The target is a bacterial protein annotated as "acyl-CoA thioester".

Target sequence: MKYHETPVAVRFNEVDAYNTAWHGHYVAWMEVGRNDLAGRFELDAAHIATSGYFAPVVALELKYKKPVRFSEEIRVLTTLCHTETATLEFITRIVRADGKVAAEGRTVHALTDKEGTLQYTVPPVIRERLERLVAYLEG

Starting minibinder sequence: GEEEAERAVRAVMDYLIRSQRRMGFKVREEGNILYIPNLGIYLEVIYDPEDEEGFPSVRVFPHPIN

Predicted complex (target, then binder):
Amino acid sequence: MKYHETPVAVRFNEVDAYNTAWHGHYVAWMEVGRNDLAGRFELDAAHIATSGYFAPVVALELKYKKPVRFSEEIRVLTTLCHTETATLEFITRIVRADGKVAAEGRTVHALTDKEGTLQYTVPPVIRERLERLVAYLEG
Amino acid sequence: GEEEAERAVRAVMDYLIRSQRRMGFKVREEGNILYIPNLGIYLEVIYDPEDEEGFPSVRVFPHPIN
């Protein structure tokens, strides 16, 4: 399973913020990578909402390895881990320009209707899109 | 340190609150726990002090259905 690469420019102010803002930037970068990948297959939040569903985050993990320098372009690498349940699990690596891994992350998204009711199975329209995304990641 | 951990937890909490509210879900915050009535779940933001290279993690309860 390959990773989808999303280049992101690290803005000057993103690394001068408090440690709290710094951690928030990593989470935002993960979201950018997920949206870039998922958007290619109509699995971004807007397209899922148009189909009558939401995919709220129900788990998030992030492991910091190395600092990210300001004015550096990072690569946000995103892949989809498992799709057999009504959840979407994304694995993310944030890679510095020098090729070293700065952070590793995981998010799990549960499929719900617009009222927030958890879905037990992946709806057909979403399953079709997931199959295309998985095929892209396989190769 | 401890102050850094608190800031990291706050950043993750803020992200989760904003993300849930963009979907129109209500969010109730108490300490490091978010209750989302629409989903019937709690999200707890946990920082593991024994993992010096770690960031906060998010745990859901009750456990998601399988």

All structures and binding effects described here are computed predictions rather than experimental measurements.

## Design 1: R10N/A11E/Q20F

R10N/A11E/Q20F alters the binder's helix, where R10 rests on target T20, A11 on target T20 and H23, and Q20 hydrogen-bonds to the backbone of target V57. Predicted affinity falls far below that of the starting design, which is retained. The variant has no reliable pose. Burying a charge at position 11 could be costly, but the three effects cannot be separated.

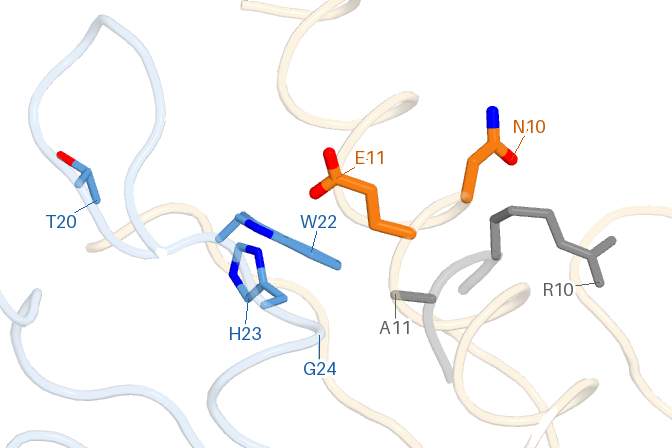
A11E and R10N near target T20, W22, H23 and G24, with old side chains gray, new ones orange and target residues blue. Only one of the repeated predictions is pictured each time, with dashes for its possible hydrogen bonds; some don't hold up in repeat predictions, and the text doesn't count them.

## Design 2: L39K

L39K replaces a binder loop leucine lying against target P56, T112 and G116. The modelled interaction becomes much weaker, and the binder can no longer be placed with confidence. This patch probably needs a nonpolar partner, as it offers little to compensate for stripping water from lysine.

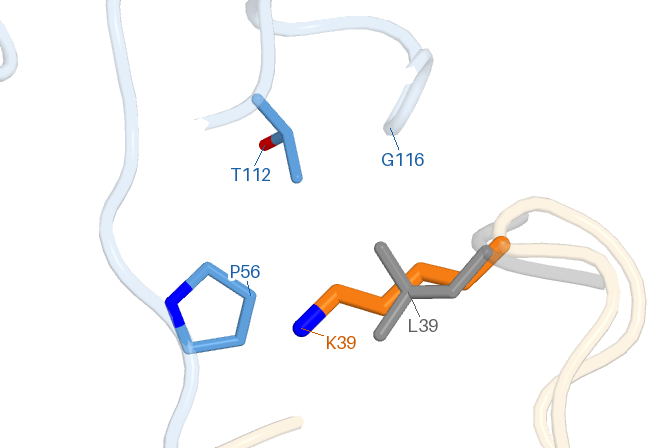
L39K, overlaid on the earlier pose, with target P56, T112 and G116.

## Design 3: E4Q

E4Q removes the charge from a helix residue that grazes target N19 and H23. Predicted affinity is essentially unchanged, and the mutation is not kept. Q4 only brushes target H23, suggesting that this peripheral charge matters little.

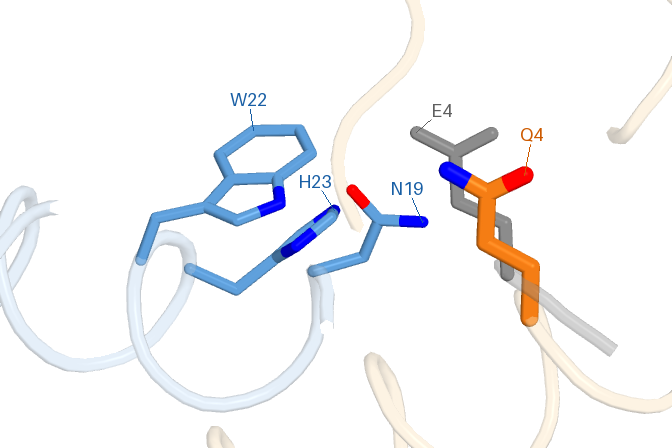
E4Q beside target N19, W22 and H23.

## Design 4: P56L

P56L changes a binder loop proline in marginal contact with target H23 and L60. The modelled interaction gets much stronger, making this the best design so far.

L56 forms a backbone hydrogen bond with target L62, and binder G54 forms another with target Y64. Binder R7 and Y47 gain packing on target W22 and Y64, respectively, while binder F55 leaves target H23 and L62, and S57 loosens from target E61. Leucine has the backbone NH that proline lacks, which probably allows more regular pairing along the target's strand.

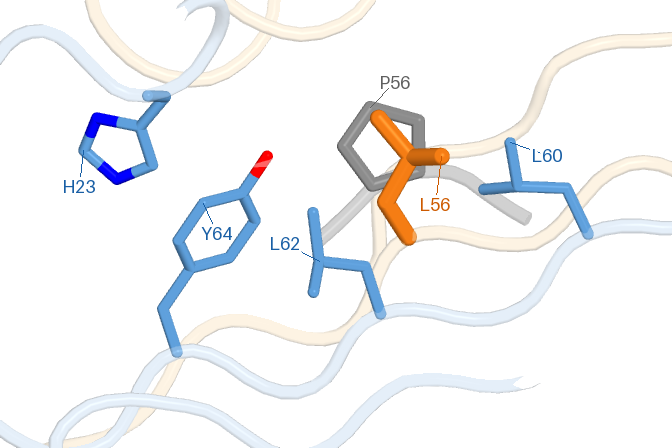
P56L with target H23, L60, L62 and Y64.

## Design 5: F55Y

F55Y adds a hydroxyl to a loop ring that now lies against target E61 and K63. Predicted affinity holds steady, and F55 stays. Tyrosine keeps both contacts and hydrogen-bonds to target E61, a bond that may merely replace one with water.

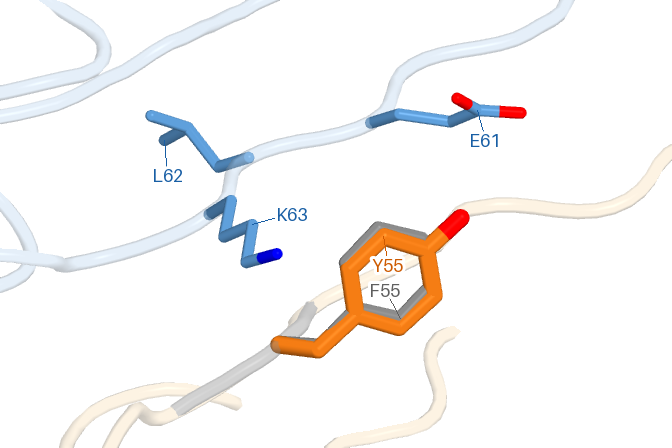
F55Y alongside target E61, L62 and K63.

## Design 6: A11I/L16Y/I41A

A11I/L16Y/I41A enlarges two helix residues and trims a strand residue. A11 skims target G24, L16 contacts target V57, and I41 contacts target V58. Predicted affinity decreases sharply.

I11 packs against target W22 and G24, and Y16 adds packing and a hydrogen bond at target L60, but A41 loses contact and the pose shifts. The bulkier helix face may displace the binder, although the lost isoleucine could also be responsible.

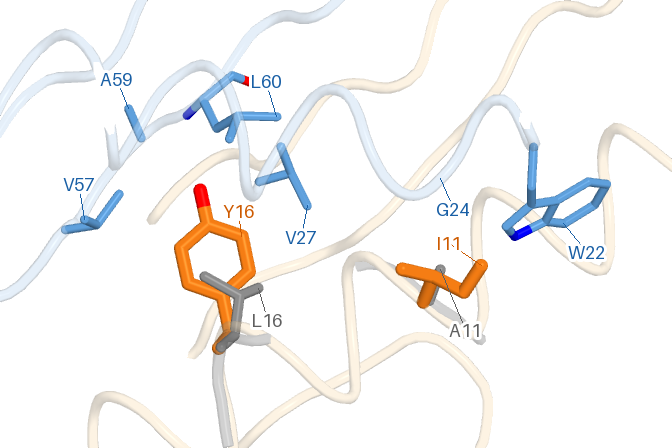
L16Y and A11I among target W22, G24, V27, V57 and L60.

## Design 7: Y15I/M23I/E53Q

Y15I/M23I/E53Q changes three interface residues. On the helix, Y15 contacts target V27 and E31 and hydrogen-bonds to target R34, while M23 covers target F54 and P56. Loop residue E53 touches target K65 and forms a salt bridge with target K63. The modelled interaction is far weaker.

I23 keeps its partners, but I15 retains only target V27, Q53 forfeits the salt bridge, and binder Q20 loses its hydrogen bond. Together, these polar losses plausibly outweigh new loop packing on target L60 and L62.

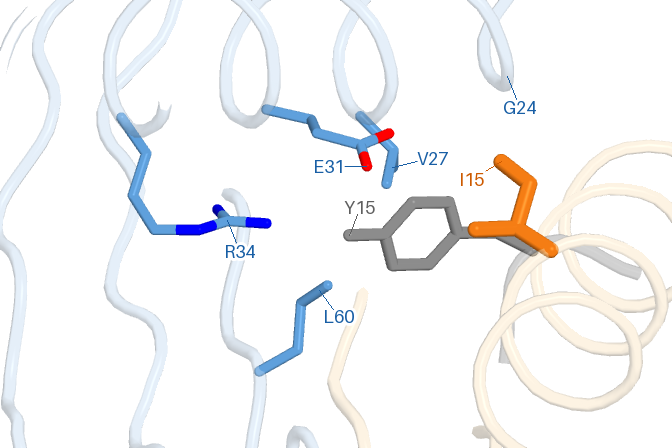
Y15I with target V27, E31, R34 and L60.

## Design 8: A11Q/F25K/L39S

A11Q/F25K/L39S introduces three polar side chains. A11 sits near target G24, loop residues F25 and L39 share target P56 and G116, and F25 also meets target F54. A large decrease in predicted affinity follows. No dependable pose emerges, but as in design 2, removing nonpolar cover around target P56 is a likely contributor.

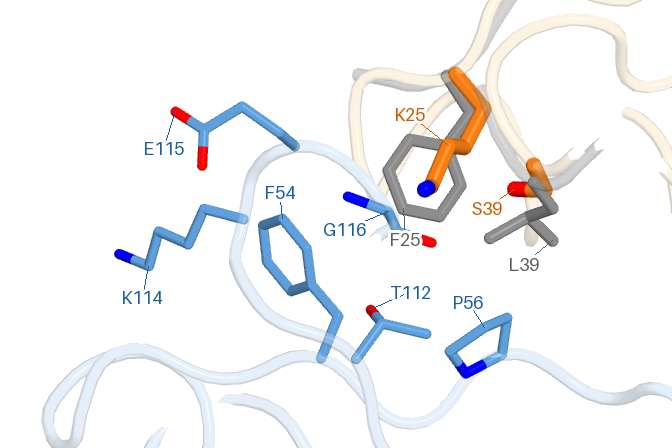
F25K and L39S, superimposed on the earlier pose, near target F54, P56, T112 and G116.

## Design 9: R7A

R7A shortens a helix arginine that leans on target W22. The modelled interaction is about as strong as before, and the mutation is not carried forward. A7 only grazes target T20 and H23, so the tryptophan contact appears dispensable.

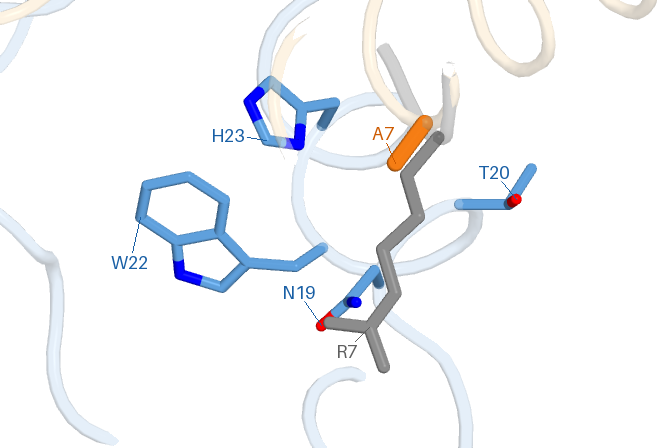
R7A near target N19, T20, W22 and H23.

## Design 10: R7Y/Y47S/E53Y

R7Y/Y47S/E53Y replaces the binder's contacts with target W22, Y64 and the K63 and K65 pair, respectively. Predicted affinity decreases. Y7 still meets target W22, but S47 loses target Y64, and Y53 keeps only target K65. Either the missing aromatic packing or the missing salt bridge could account for the decline.

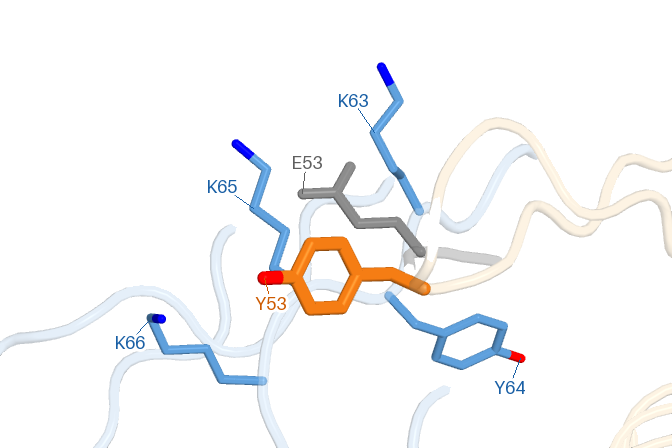
E53Y beside target K63, Y64, K65 and K66.

## Design 11: Q20H

Q20H exchanges the helix glutamine that hydrogen-bonds to the backbone of target V57. Predicted affinity increases, and Q20H joins P56L in the best design so far. Histidine preserves the bond and also packs against that valine, although binder R7 loses target W22. The ring probably helps by combining a polar contact with a flat packing surface in a less flexible side chain.

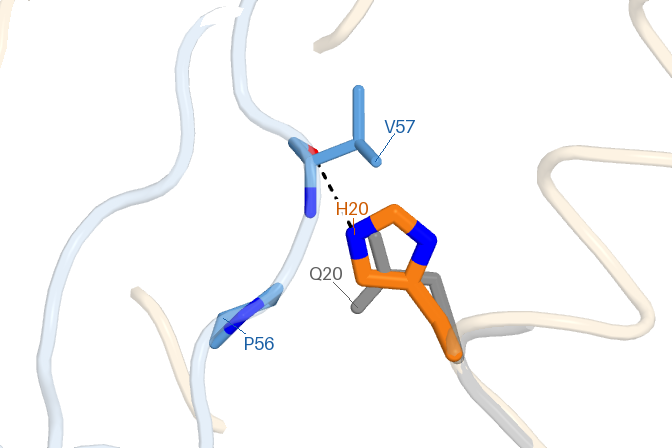
Q20H with target P56 and V57.

## Design 12: L56P

L56P restores proline where leucine's backbone bonds to target L62. The modelled interaction weakens. That bond disappears, as does the one between binder G54 and target Y64, which pairs with binder E53 again. This return toward the starting arrangement suggests that the newer pairing depends on an NH at position 56.

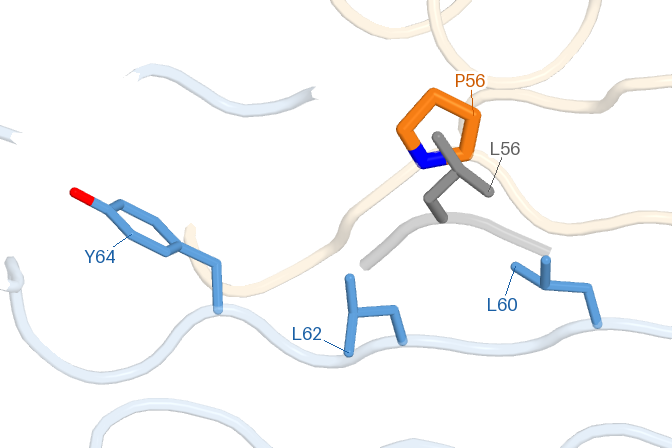
L56P near target L60, L62 and Y64.

## Design 13: M23R/Y47R/E53I

In M23R/Y47R/E53I, the outgoing methionine touches target F54 and P56, the tyrosine target Y64, and the glutamate target K65. Predicted affinity drops steeply. R23 keeps both partners, but R47 has no lasting contact and I53 scarcely reaches the target. A charge on the nonpolar patch may compound the packing losses.

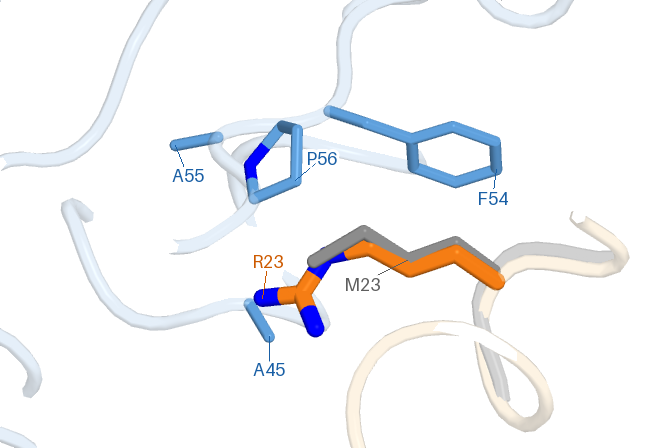
M23R among target A45, F54, A55 and P56.

## Design 14: F25I/I41R/I65F

F25I/I41R/I65F replaces the ring covering target F54, P56 and G116, a strand residue now just grazing target V58, and a loop residue with no stable contact. The modelled interaction weakens greatly.

I25 loses target G116, R41 only brushes target L118, and F65 gains target T87 and Y120. The new packing apparently cannot offset the lost ring, the added charge, or both.

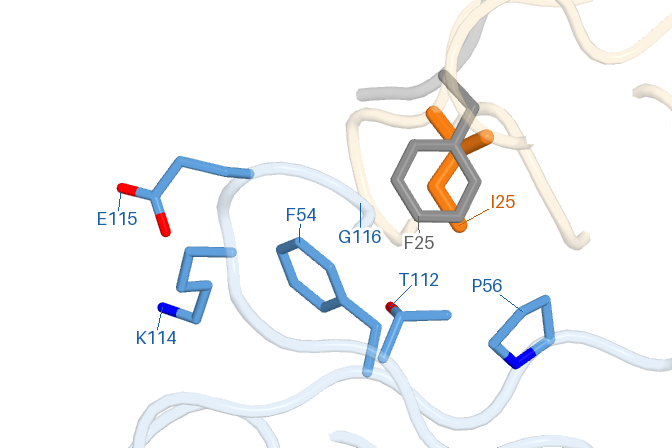
F25I with target F54, P56, T112 and G116.

## Design 15: G54Y

G54Y adds a side chain to the loop glycine whose backbone bonds to target Y64. Predicted affinity declines. Tyrosine keeps the bond and adds packing on target H23 and Y64, so the contacts do not explain the result. The loop may favor a conformation that glycine adopts more easily.

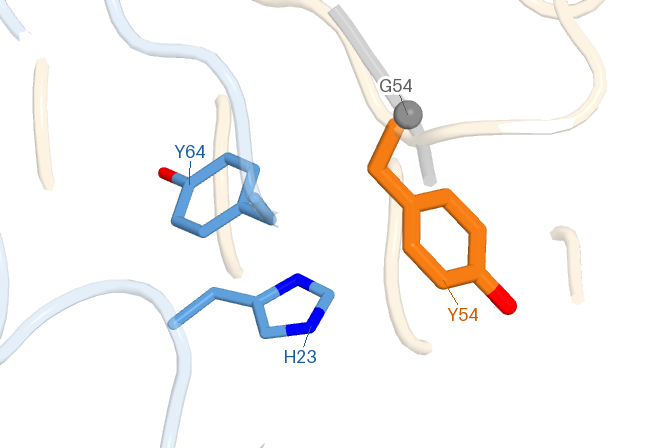
G54Y near target H23 and Y64.

## Design 16: V58I

V58I lengthens a binder strand residue that both packs against target L60 and pairs with its backbone. The modelled interaction gets weaker. Isoleucine retains these contacts and adds target A59, leaving no evident cause, though its extra bulk might strain the pairing.

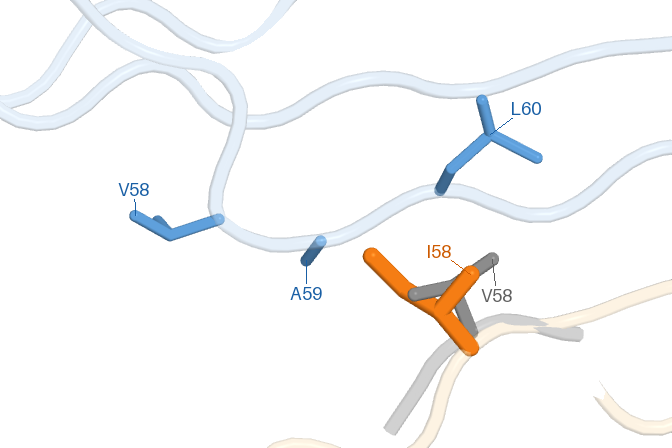
Binder V58I opposite target V58, A59 and L60.

## Design 17: N38Q/E53D/I65L

N38Q/E53D/I65L makes three conservative loop changes. N38 skims target E115 and G116, E53 rests on target K65, and I65 has no regular partner. Predicted affinity barely moves, and none is kept. Q38 remains marginal, D53 adds target K63, and L65 reaches target T87 and L118. These peripheral gains seem to be worth little in combination.

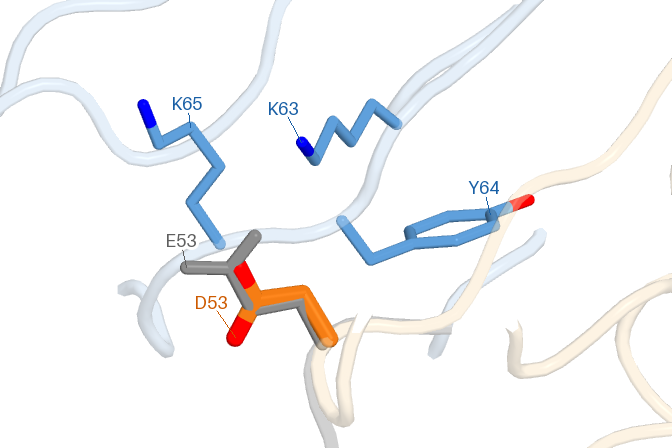
E53D with target K63, Y64 and K65.

## Design 18: N38Q/L56P/S57K

N38Q/L56P/S57K affects the backbone partner of target L62, at position 56, and two light contacts, N38 near target E115 and G116 and S57 near target L60 and E61. Predicted affinity decreases. K57 packs against target E61, but the backbone bonds from binder positions 54 and 56 vanish. The resemblance to design 12 points to proline as a likely cause.

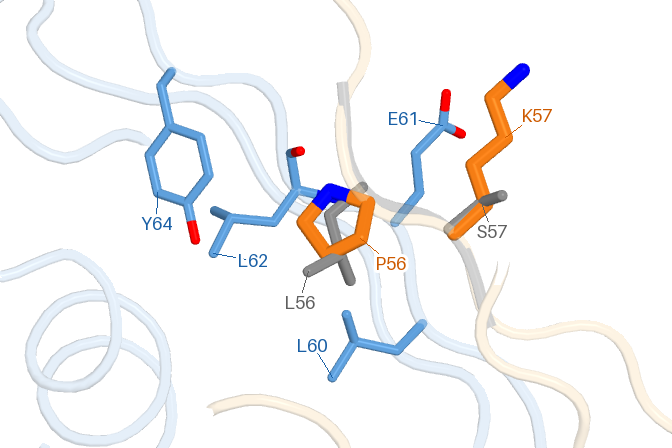
L56P and S57K beside target L60, E61, L62 and Y64.

## Design 19: L56P/S57K/P62A

L56P/S57K/P62A again replaces the partner of target L62 and the serine near target L60 and E61, together with a strand proline that lacks steady contact. The modelled interaction gets stronger, and all three mutations are kept.

The strand pairing slides by two residues, so that binder P56, V58 and V60 bond to the backbones of target Y64, L62 and L60, respectively. Proline can take part through its carbonyl. A62 packs against target V58, binder V12 and Y15 gain target L60, and K57 lies against target K63 despite their like charges.

Removing the proline at position 62 plausibly permits this alignment. However, design 18 also differs at position 38, and P62A is never tested alone.

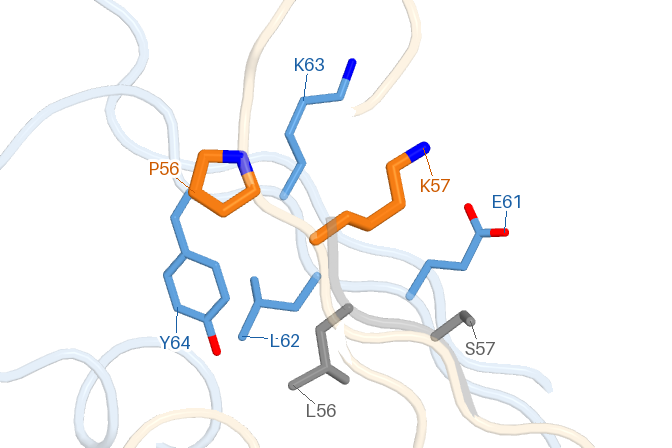
L56P and S57K, with the old binder overlaid on the new pose, near target E61, L62, K63 and Y64.

## What the target wants from a binder

Design 19 is the best overall, with a confidently modelled interface and much higher predicted affinity than the start. Because position 56 returns to proline, its net mutations are Q20H/S57K/P62A.

Final sequence: GEEEAERAVRAVMDYLIRSHRRMGFKVREEGNILYIPNLGIYLEVIYDPEDEEGFPKVRVFAHPIN

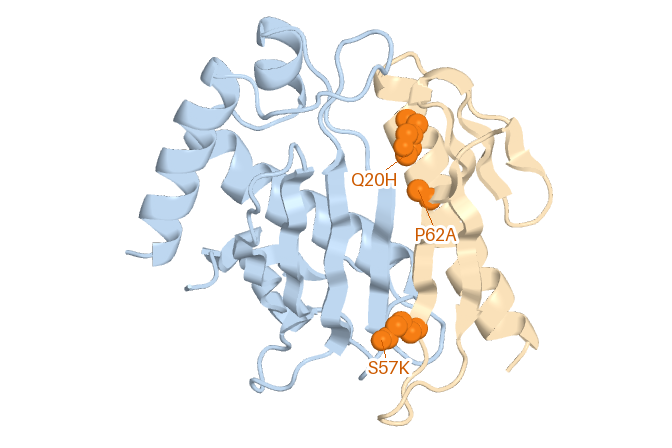
The final complex, with the target pale blue, the binder pale orange and side chains that differ from the start as orange spheres.

The predictions favor a binder strand that pairs with the backbones of target L60, L62 and Y64. Proline's effect depends on the alignment: at binder position 56 it is unfavorable opposite target L62 but accommodated opposite target Y64, alongside K57 and A62.

They also favor nonpolar side chains at binder M23, F25 and L39 around target P56. On the helix, histidine at position 20 supplies both a hydrogen bond and packing at target V57. Binder Y15 reaches target V27, E31 and R34, although it, M23 and F25 are tested only in combinations.

The changes to avoid are charge on the nonpolar patch and, at least in the earlier alignment, added bulk at binder G54 or V58. Binder positions 4, 7 and 55 tolerate the single substitutions tried, and extra contacts alone do not ensure higher predicted affinity.